User: The target is the beta-lactamase hydrolase-like protein from Fundidesulfovibrio.

Target sequence: MTDPDILNFVRLDDRLACAGQPLPGHFPLLAARGFRAVVNLATEASTGHLPGEAALCRAEGLDFSWIPVPWDAPTSGDFQAFEAWLAPRRAGHVLVHCAKNWRASLFCALYRVLHEGRDPEKAREDVLEVWEPDAAWSALAREVLASRGRDPFLP

Starting minibinder: SKEVEEEFDKKFNEFIDAYKNGASKEELYKKMYEVLNVFGGVQELTDKYLDDLRKIVRIIKAL

Backbone model:
Amino acid sequence: MTDPDILNFVRLDDRLACAGQPLPGHFPLLAARGFRAVVNLATEASTGHLPGEAALCRAEGLDFSWIPVPWDAPTSGDFQAFEAWLAPRRAGHVLVHCAKNWRASLFCALYRVLHEGRDPEKAREDVLEVWEPDAAWSALAREVLASRGRDPFLP
Amino acid sequence: SKEVEEEFDKKFNEFIDAYKNGASKEELYKKMYEVLNVFGGVQELTDKYLDDLRKIVRIIKAL
């Protein structure tokens, strides 16, 4: 079974993937591959914004939420909203996406280190395979980790 | 609302008509996005509209 051809798609484990913005035809494919939930971390201003994504997800029986994270000003509160959304859904098959998988890959890496025992060195590799976080996003990651008594894992 | 439903029906019919008339893949994608834009501000959908969306997406996938 091949992974969906969604922009910058990365399989993180059997039940979690992160990606860039899906196209309308991807939602039936996600449902067919057993995905149960989708969260969009991009904003309306993000490249590739898909109007009606909630309706497309609902049409395929996918549990959808939109948690817009501003590119220029991400906050630890944005991550906390993501944590609260993901935790009750984590046993299902989840897609976390944004525009290019930059926000999504970083949020998933943080979650897996904080809640799932992911080795920080491997979590760092997961992010760097997608992008090198800029100063603002690296600072957010450090802030989130520090608030939980954890050392940073990004460069 | 009745205004949103009427706009949806209009845009959906425009998509279906274009499909029946052999419109290009590019034109059908454009019309699909016009339908999706109707839902951009809608918080809740009926089962009827979801079936119509499924039809549009299935048509697009088959191109």

All structures and outcomes here are model predictions, not experimental results.

The first round makes M32G and K61G. Binder Met32, in helix 2, rests on target Pro24, and binder Lys61, in helix 3, on target Gly25. Does the modelled complex tighten or loosen?

Advisor: It loosens greatly, and no reliable pose is predicted. Glycine removes both side chains and tends to destabilise helices, so either substitution could be responsible.

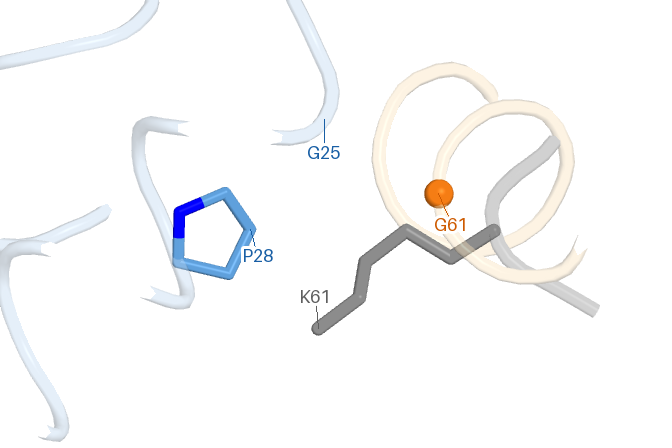
K61G is shown near target Gly25 and Pro28, with the old side chain gray, the new residue orange and the target's residues blue. Throughout, dashed lines are the polar contacts of just the one model drawn; some don't hold up in repeat predictions, and the text doesn't count them.

User: Back on the starting design, how do G40A and K61M alter recognition? Besides replacing Lys61, they change the binder's loop residue Gly40, which grazes target Gly52.

Advisor: Predicted recognition improves greatly, making this the running best. Ala40 brushes target Pro51, while Met61 lies across target Gly25, Pro28 and Leu29. Binder Arg58 also gains a salt bridge to target Glu60. Methionine probably suits that nonpolar patch better than charged lysine, though its effect is not isolated.

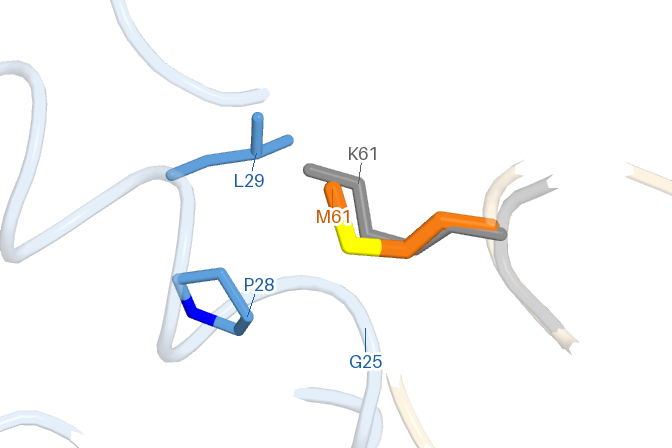
K61M is shown with target Gly25, Pro28 and Leu29.

User: Determine whether binding rises after adding L50R and V57F. In binder helix 3, Leu50 contacts target Arg58 and Ala59, and Val57 meets target Pro28.

Advisor: No, predicted binding falls sharply, leaving no dependable pose. The new arginine may be repelled by target Arg58, and phenylalanine may be too bulky beside target Pro28.

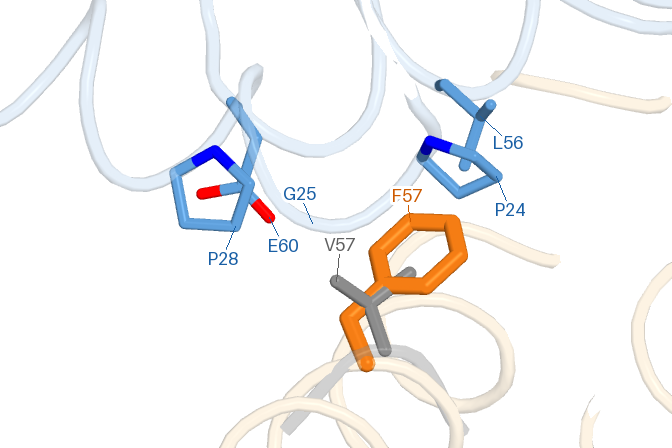
V57F is overlaid on the earlier pose, with target Pro24, Gly25, Pro28, Leu56 and Glu60.

User: Do R54V, V57I and M61R weaken or strengthen the grip? Binder Arg54, in helix 3, rests against target Ala59 and hydrogen-bonds to its backbone, while Val57 and Met61 cover the patch around target Pro28.

Advisor: They weaken the predicted grip severely, and the binder cannot be placed with confidence. Valine's side chain cannot supply that hydrogen bond, and Arg61 brings charge back to a nonpolar surface. Any of the three substitutions may contribute.

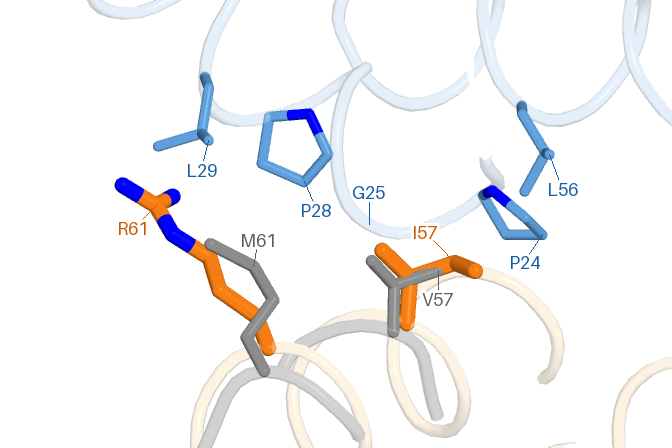
V57I and M61R are shown with target Pro24, Gly25, Pro28, Leu29 and Leu56.

User: Is the variant with T46Q and V57L predicted to bind more strongly? The binder's loop residue Thr46 has no lasting target contact, and Val57 sits on target Pro28.

Advisor: No, it is predicted to bind far more weakly. Gln46 stays off the target, while Leu57 reaches target Pro24, Pro28, Leu56 and Glu60. Touching more need not mean fitting better: leucine may crowd the site, although the loop change could also matter.

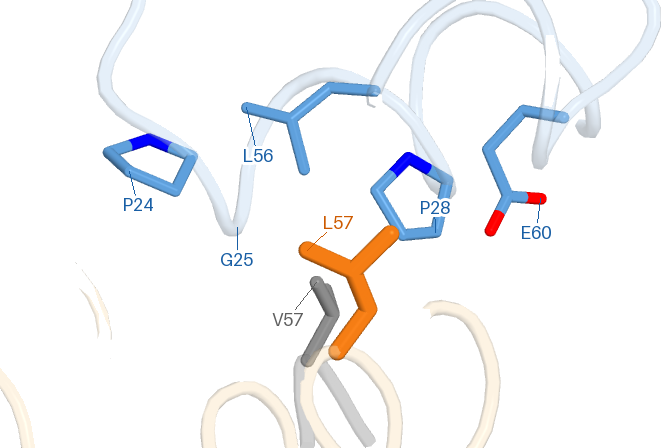
V57L is shown with target Pro24, Gly25, Pro28, Leu56 and Glu60.

User: So if I introduce M61A and A62K, does binding go down? Binder Met61 spans target Gly25, Pro28 and Leu29, while its helix neighbour Ala62 lies outside the interface.

Advisor: Yes, predicted binding drops steeply. Ala61 only skims target Gly25, and Lys62 finds no partner. Losing methionine's nonpolar reach is the likelier cause.

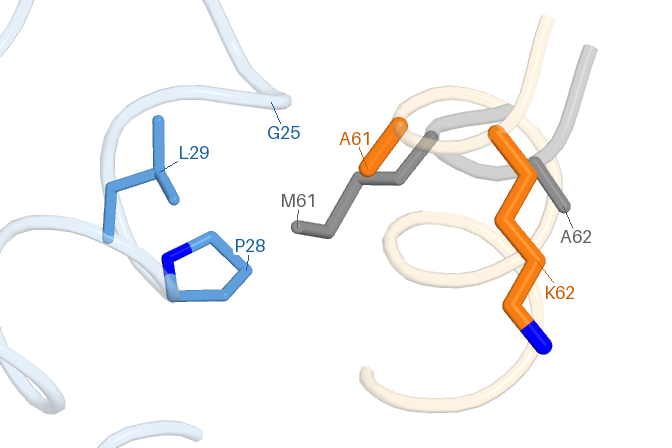
M61A and A62K are shown with target Gly25, Pro28 and Leu29.

User: Do D17E, Q43D and Y49M tighten or loosen the modelled complex? They sit in the binder's helix 1, a loop and helix 3 respectively, and none of the old residues consistently touches the target.

Advisor: They tighten the modelled complex, and all three join the running best. Asp43 grazes target Arg58, the other two stay out of contact, and binder Leu53 now also meets target Leu56. Attraction between the aspartate and that arginine may help, but these contacts do not settle which substitution matters.

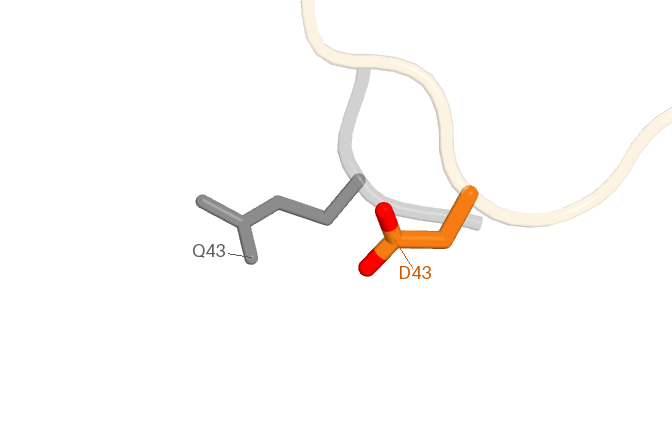
Q43D is shown with no target residue close enough to be drawn.

User: How do M49E and M61A alter recognition? Binder Met49 is off the interface, and Met61 still covers target Gly25, Pro28 and Leu29.

Advisor: Predicted recognition worsens greatly. Glu49 makes no lasting contact, and Ala61 keeps only target Gly25. Binder Leu36 gains target Pro24, but binder Leu45 loses target Arg58 and binder Arg58 loses target Pro28. Uncovering the nonpolar patch probably hurts, and the new charge may add to the cost.

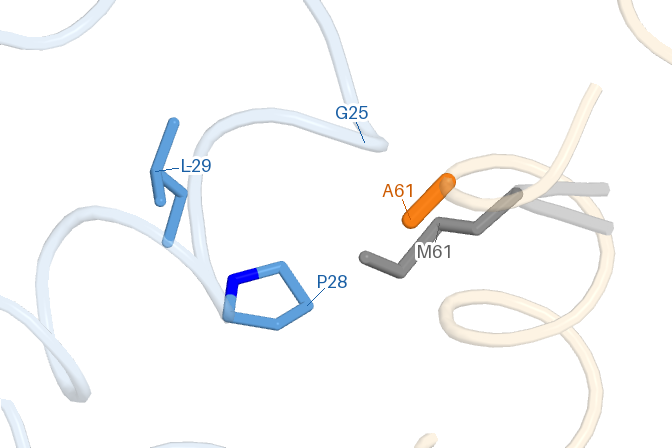
M61A is shown with target Gly25, Pro28 and Leu29.

User: Determine whether binding rises after F39H and M61S. Binder Phe39, in helix 2, leans on target Ala55, and Met61 occupies the same patch as before.

Advisor: No, predicted binding falls. His39 leaves the interface and Ser61 scarcely reaches target Gly25. Binder Val42 gains a backbone hydrogen bond to target Arg58, but binder Tyr33, Leu53 and Arg58 lose target Pro24, Leu56 and Pro28 respectively. Both substitutions put polar groups at nonpolar contacts, which plausibly explains the decline.

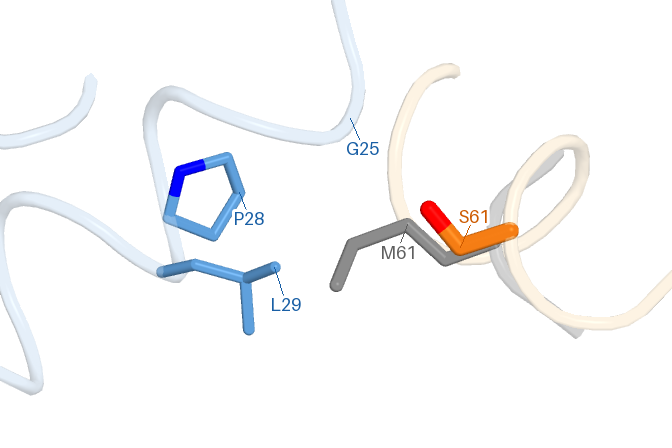
M61S is shown with target Gly25, Pro28 and Leu29.

User: Does L45I alone weaken or strengthen the grip? Leu45, in a binder loop, lies against target Ala55 and Arg58.

Advisor: It weakens the predicted grip greatly. The binder adopts a different pose, with Ile45 against target Pro24 and Leu56. Isoleucine is the same size as leucine but branches nearer the backbone, so shape appears to matter here beyond being nonpolar.

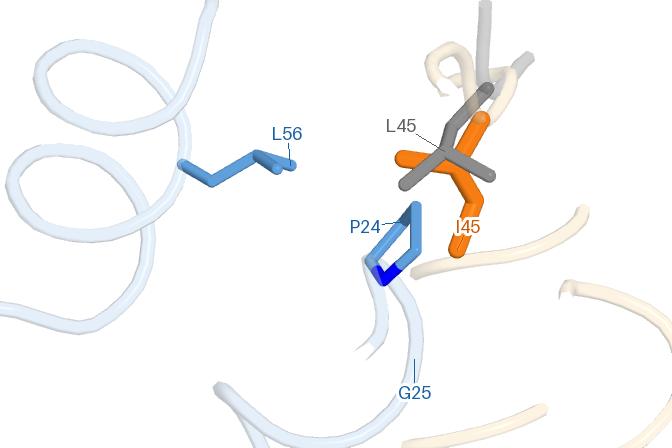
L45I is shown with target Pro24, Gly25 and Leu56, with the old binder overlaid on the new pose.

User: Is the variant with L45P, R54H and R58H predicted to bind more strongly? Binder Leu45 touches target Ala55 and Arg58, and binder Arg54 bonds to target Ala59. Binder Arg58, in helix 3, contacts target Pro28 and pairs with target Glu60.

Advisor: No, it is predicted to bind far more weakly, with no trustworthy pose. Histidine is shorter than arginine and mostly uncharged, so both polar links are probably lost. Proline may also distort the loop.

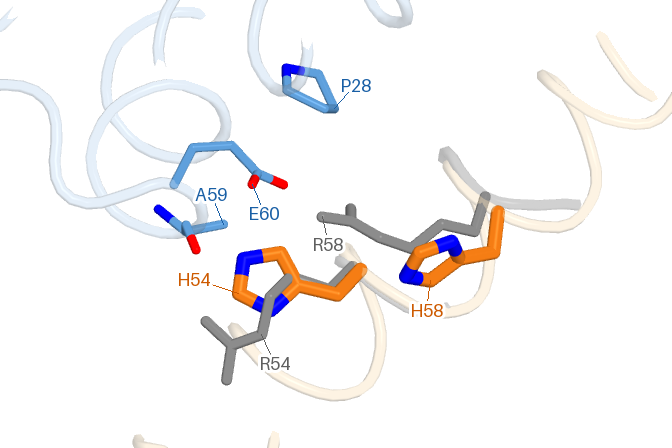
R54H and R58H are overlaid on the earlier pose, with target Pro28, Ala59 and Glu60.

User: If I introduce F39V and M61A, does binding go down? Binder Phe39 meets target Ala55, and Met61 covers target Gly25, Pro28 and Leu29.

Advisor: No, predicted binding holds about steady, and the running best is unchanged. Val39 keeps target Ala55, and binder Ala40 settles against target Pro51. Ala61 has no lasting contact, and binder Leu53 and Arg58 lose target Leu56 and Pro28 respectively. Since earlier variants with Ala61 fare badly, valine may be offsetting a loss.

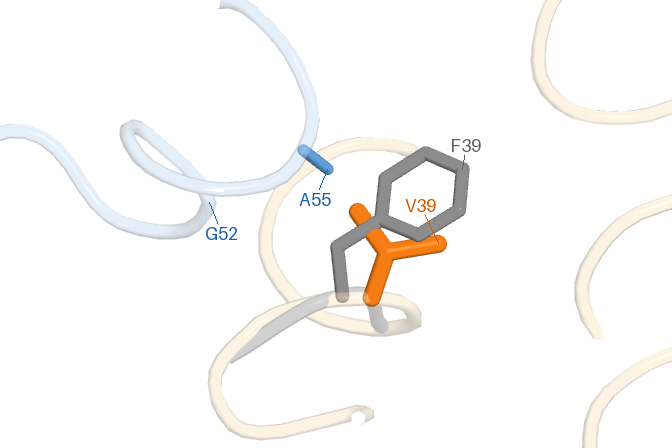
F39V is shown with target Gly52 and Ala55.

User: Do D43Y and R54Y tighten or loosen the modelled complex? Binder Asp43 just reaches target Arg58, and Arg54 hydrogen-bonds to the backbone of target Ala59.

Advisor: They loosen the modelled complex greatly. Tyr43 contacts target Ala54 and makes a backbone hydrogen bond to target Arg58. Tyr54 lies against target Glu60 without the old hydrogen bond, and binder Met61 loses target Leu29. The losses along helix 3 seem to outweigh the new loop contacts.

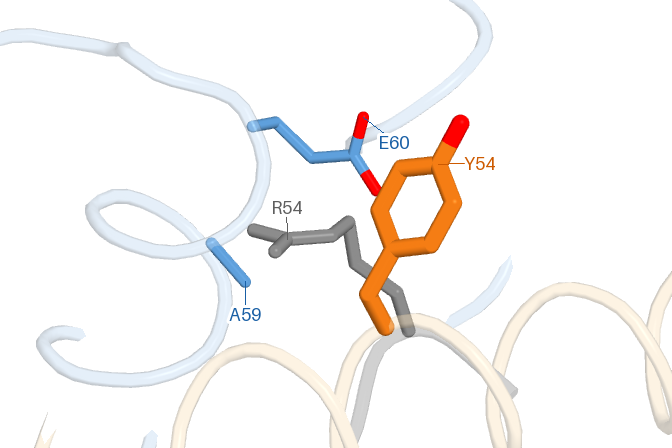
R54Y is shown with target Ala59 and Glu60.

User: How do L45P, R54I and R58P alter recognition? Binder Leu45 rests on target Ala55 and Arg58, while the two binder arginines engage target Ala59, Pro28 and Glu60.

Advisor: Predicted recognition worsens severely, and no convincing pose emerges. The new side chains cannot form the arginines' hydrogen bond or salt bridge, and proline at position 58 probably disrupts helix 3.

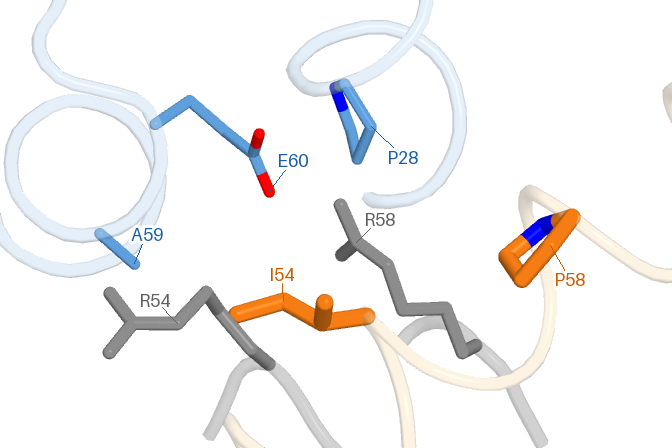
R54I and R58P are shown with target Pro28, Ala59 and Glu60.

User: Determine whether binding rises after F39V alone, replacing the binder ring that touches target Ala55.

Advisor: Yes, predicted binding rises, and F39V enters the running best. Val39 retains target Ala55 and binder Ala40 rests on target Pro51, although binder Tyr33 and Leu53 lose target Pro24 and Leu56 respectively. A smaller side chain that stays nonpolar may let the adjoining loop sit closer. This also suggests that M61A cancels valine's benefit when they are paired.

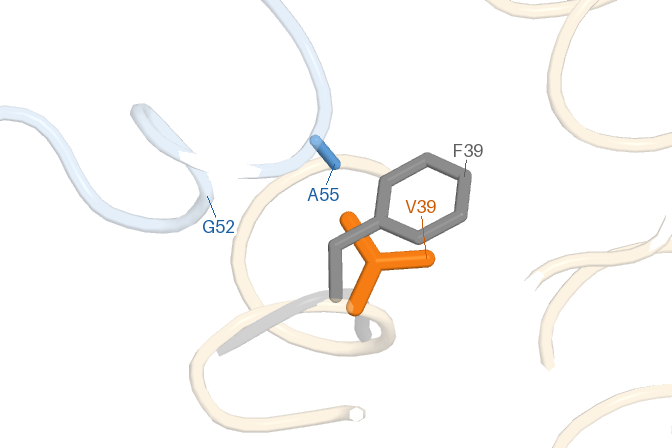
F39V is shown with target Gly52 and Ala55.

User: Do R54M and R58Y weaken or strengthen the grip? Binder Arg54 still bonds to target Ala59, and binder Arg58 engages target Pro28 and Glu60.

Advisor: They weaken the predicted grip greatly, leaving the binder's placement uncertain. Both replacements are large but uncharged, suggesting that bulk alone cannot stand in for this pair of arginines.

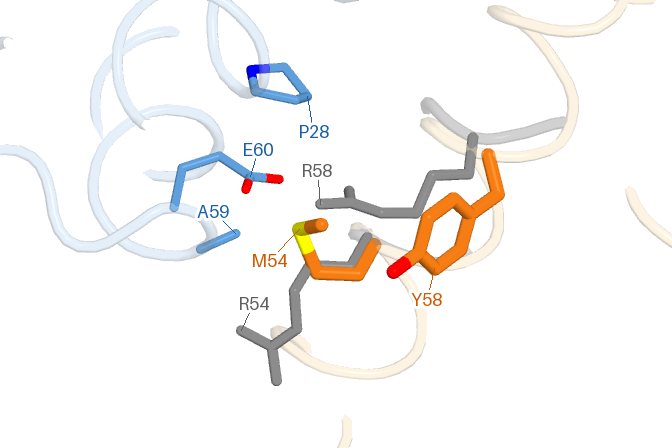
R58Y and R54M are overlaid on the earlier pose, with target Pro28, Ala59 and Glu60.

User: Is the variant with Y33V and V57I predicted to bind more strongly? Binder Tyr33, in helix 2, lies on the target's loop residues Leu50 and Pro51, and binder Val57 on target Pro28.

Advisor: No, it is predicted to bind more weakly. Val33 only grazes target Pro51, and binder Ala40 loses its packing there. Ile57 spreads over target Pro24, Pro28 and Leu56. The missing aromatic ring, crowding at position 57, or both could be responsible.

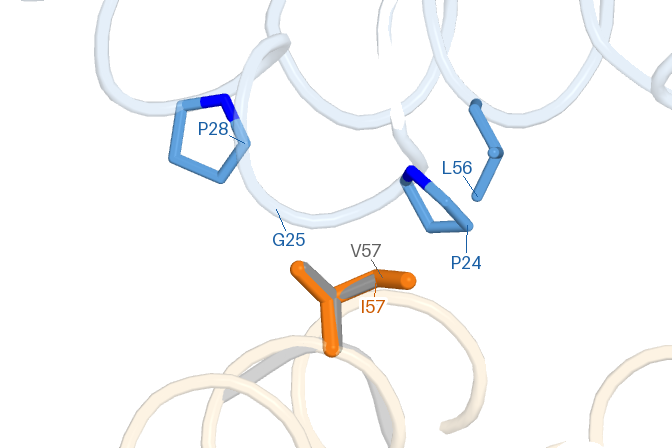
V57I is shown with target Pro24, Gly25, Pro28 and Leu56.

User: Which design ranks best overall, and what does this target want from a binder?

Advisor: The best carries D17E, F39V, G40A, Q43D, Y49M and K61M. It ranks far above the start in the predictions and has a confidently modelled interface.

Its sequence is: SKEVEEEFDKKFNEFIEAYKNGASKEELYKKMYEVLNVVAGVDELTDKMLDDLRKIVRIIMAL

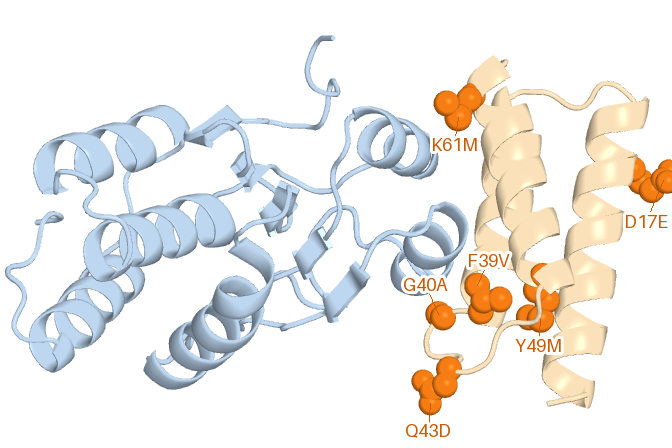
The whole final complex is shown with the target pale blue, the binder pale orange and the side chains that differ from the start as orange spheres.

The predictions favor a closely fitted nonpolar face supported by two arginines. Long, uncharged Met61 covers target Gly25, Pro28 and Leu29. Binder Arg54 hydrogen-bonds to the backbone of target Ala59, and binder Arg58 pairs with target Glu60, though neither arginine is ever changed alone.

Binder Met32, Tyr33, Leu36, Asn37 and Ala40 together cover target Pro24, Leu50, Pro51 and Leu56. Binder Val39, Leu45 and Leu53 gather around target Ala55, and binder Leu50 rests on target Arg58 and Ala59. Single substitutions give the clearest preferences: valine over phenylalanine at 39, and leucine over isoleucine at 45.

Less directly, the combined substitutions argue against short, polar or charged residues at binder position 61, anything larger than valine at 57, losing the ring at 33, a positive charge at 50, and replacing either arginine.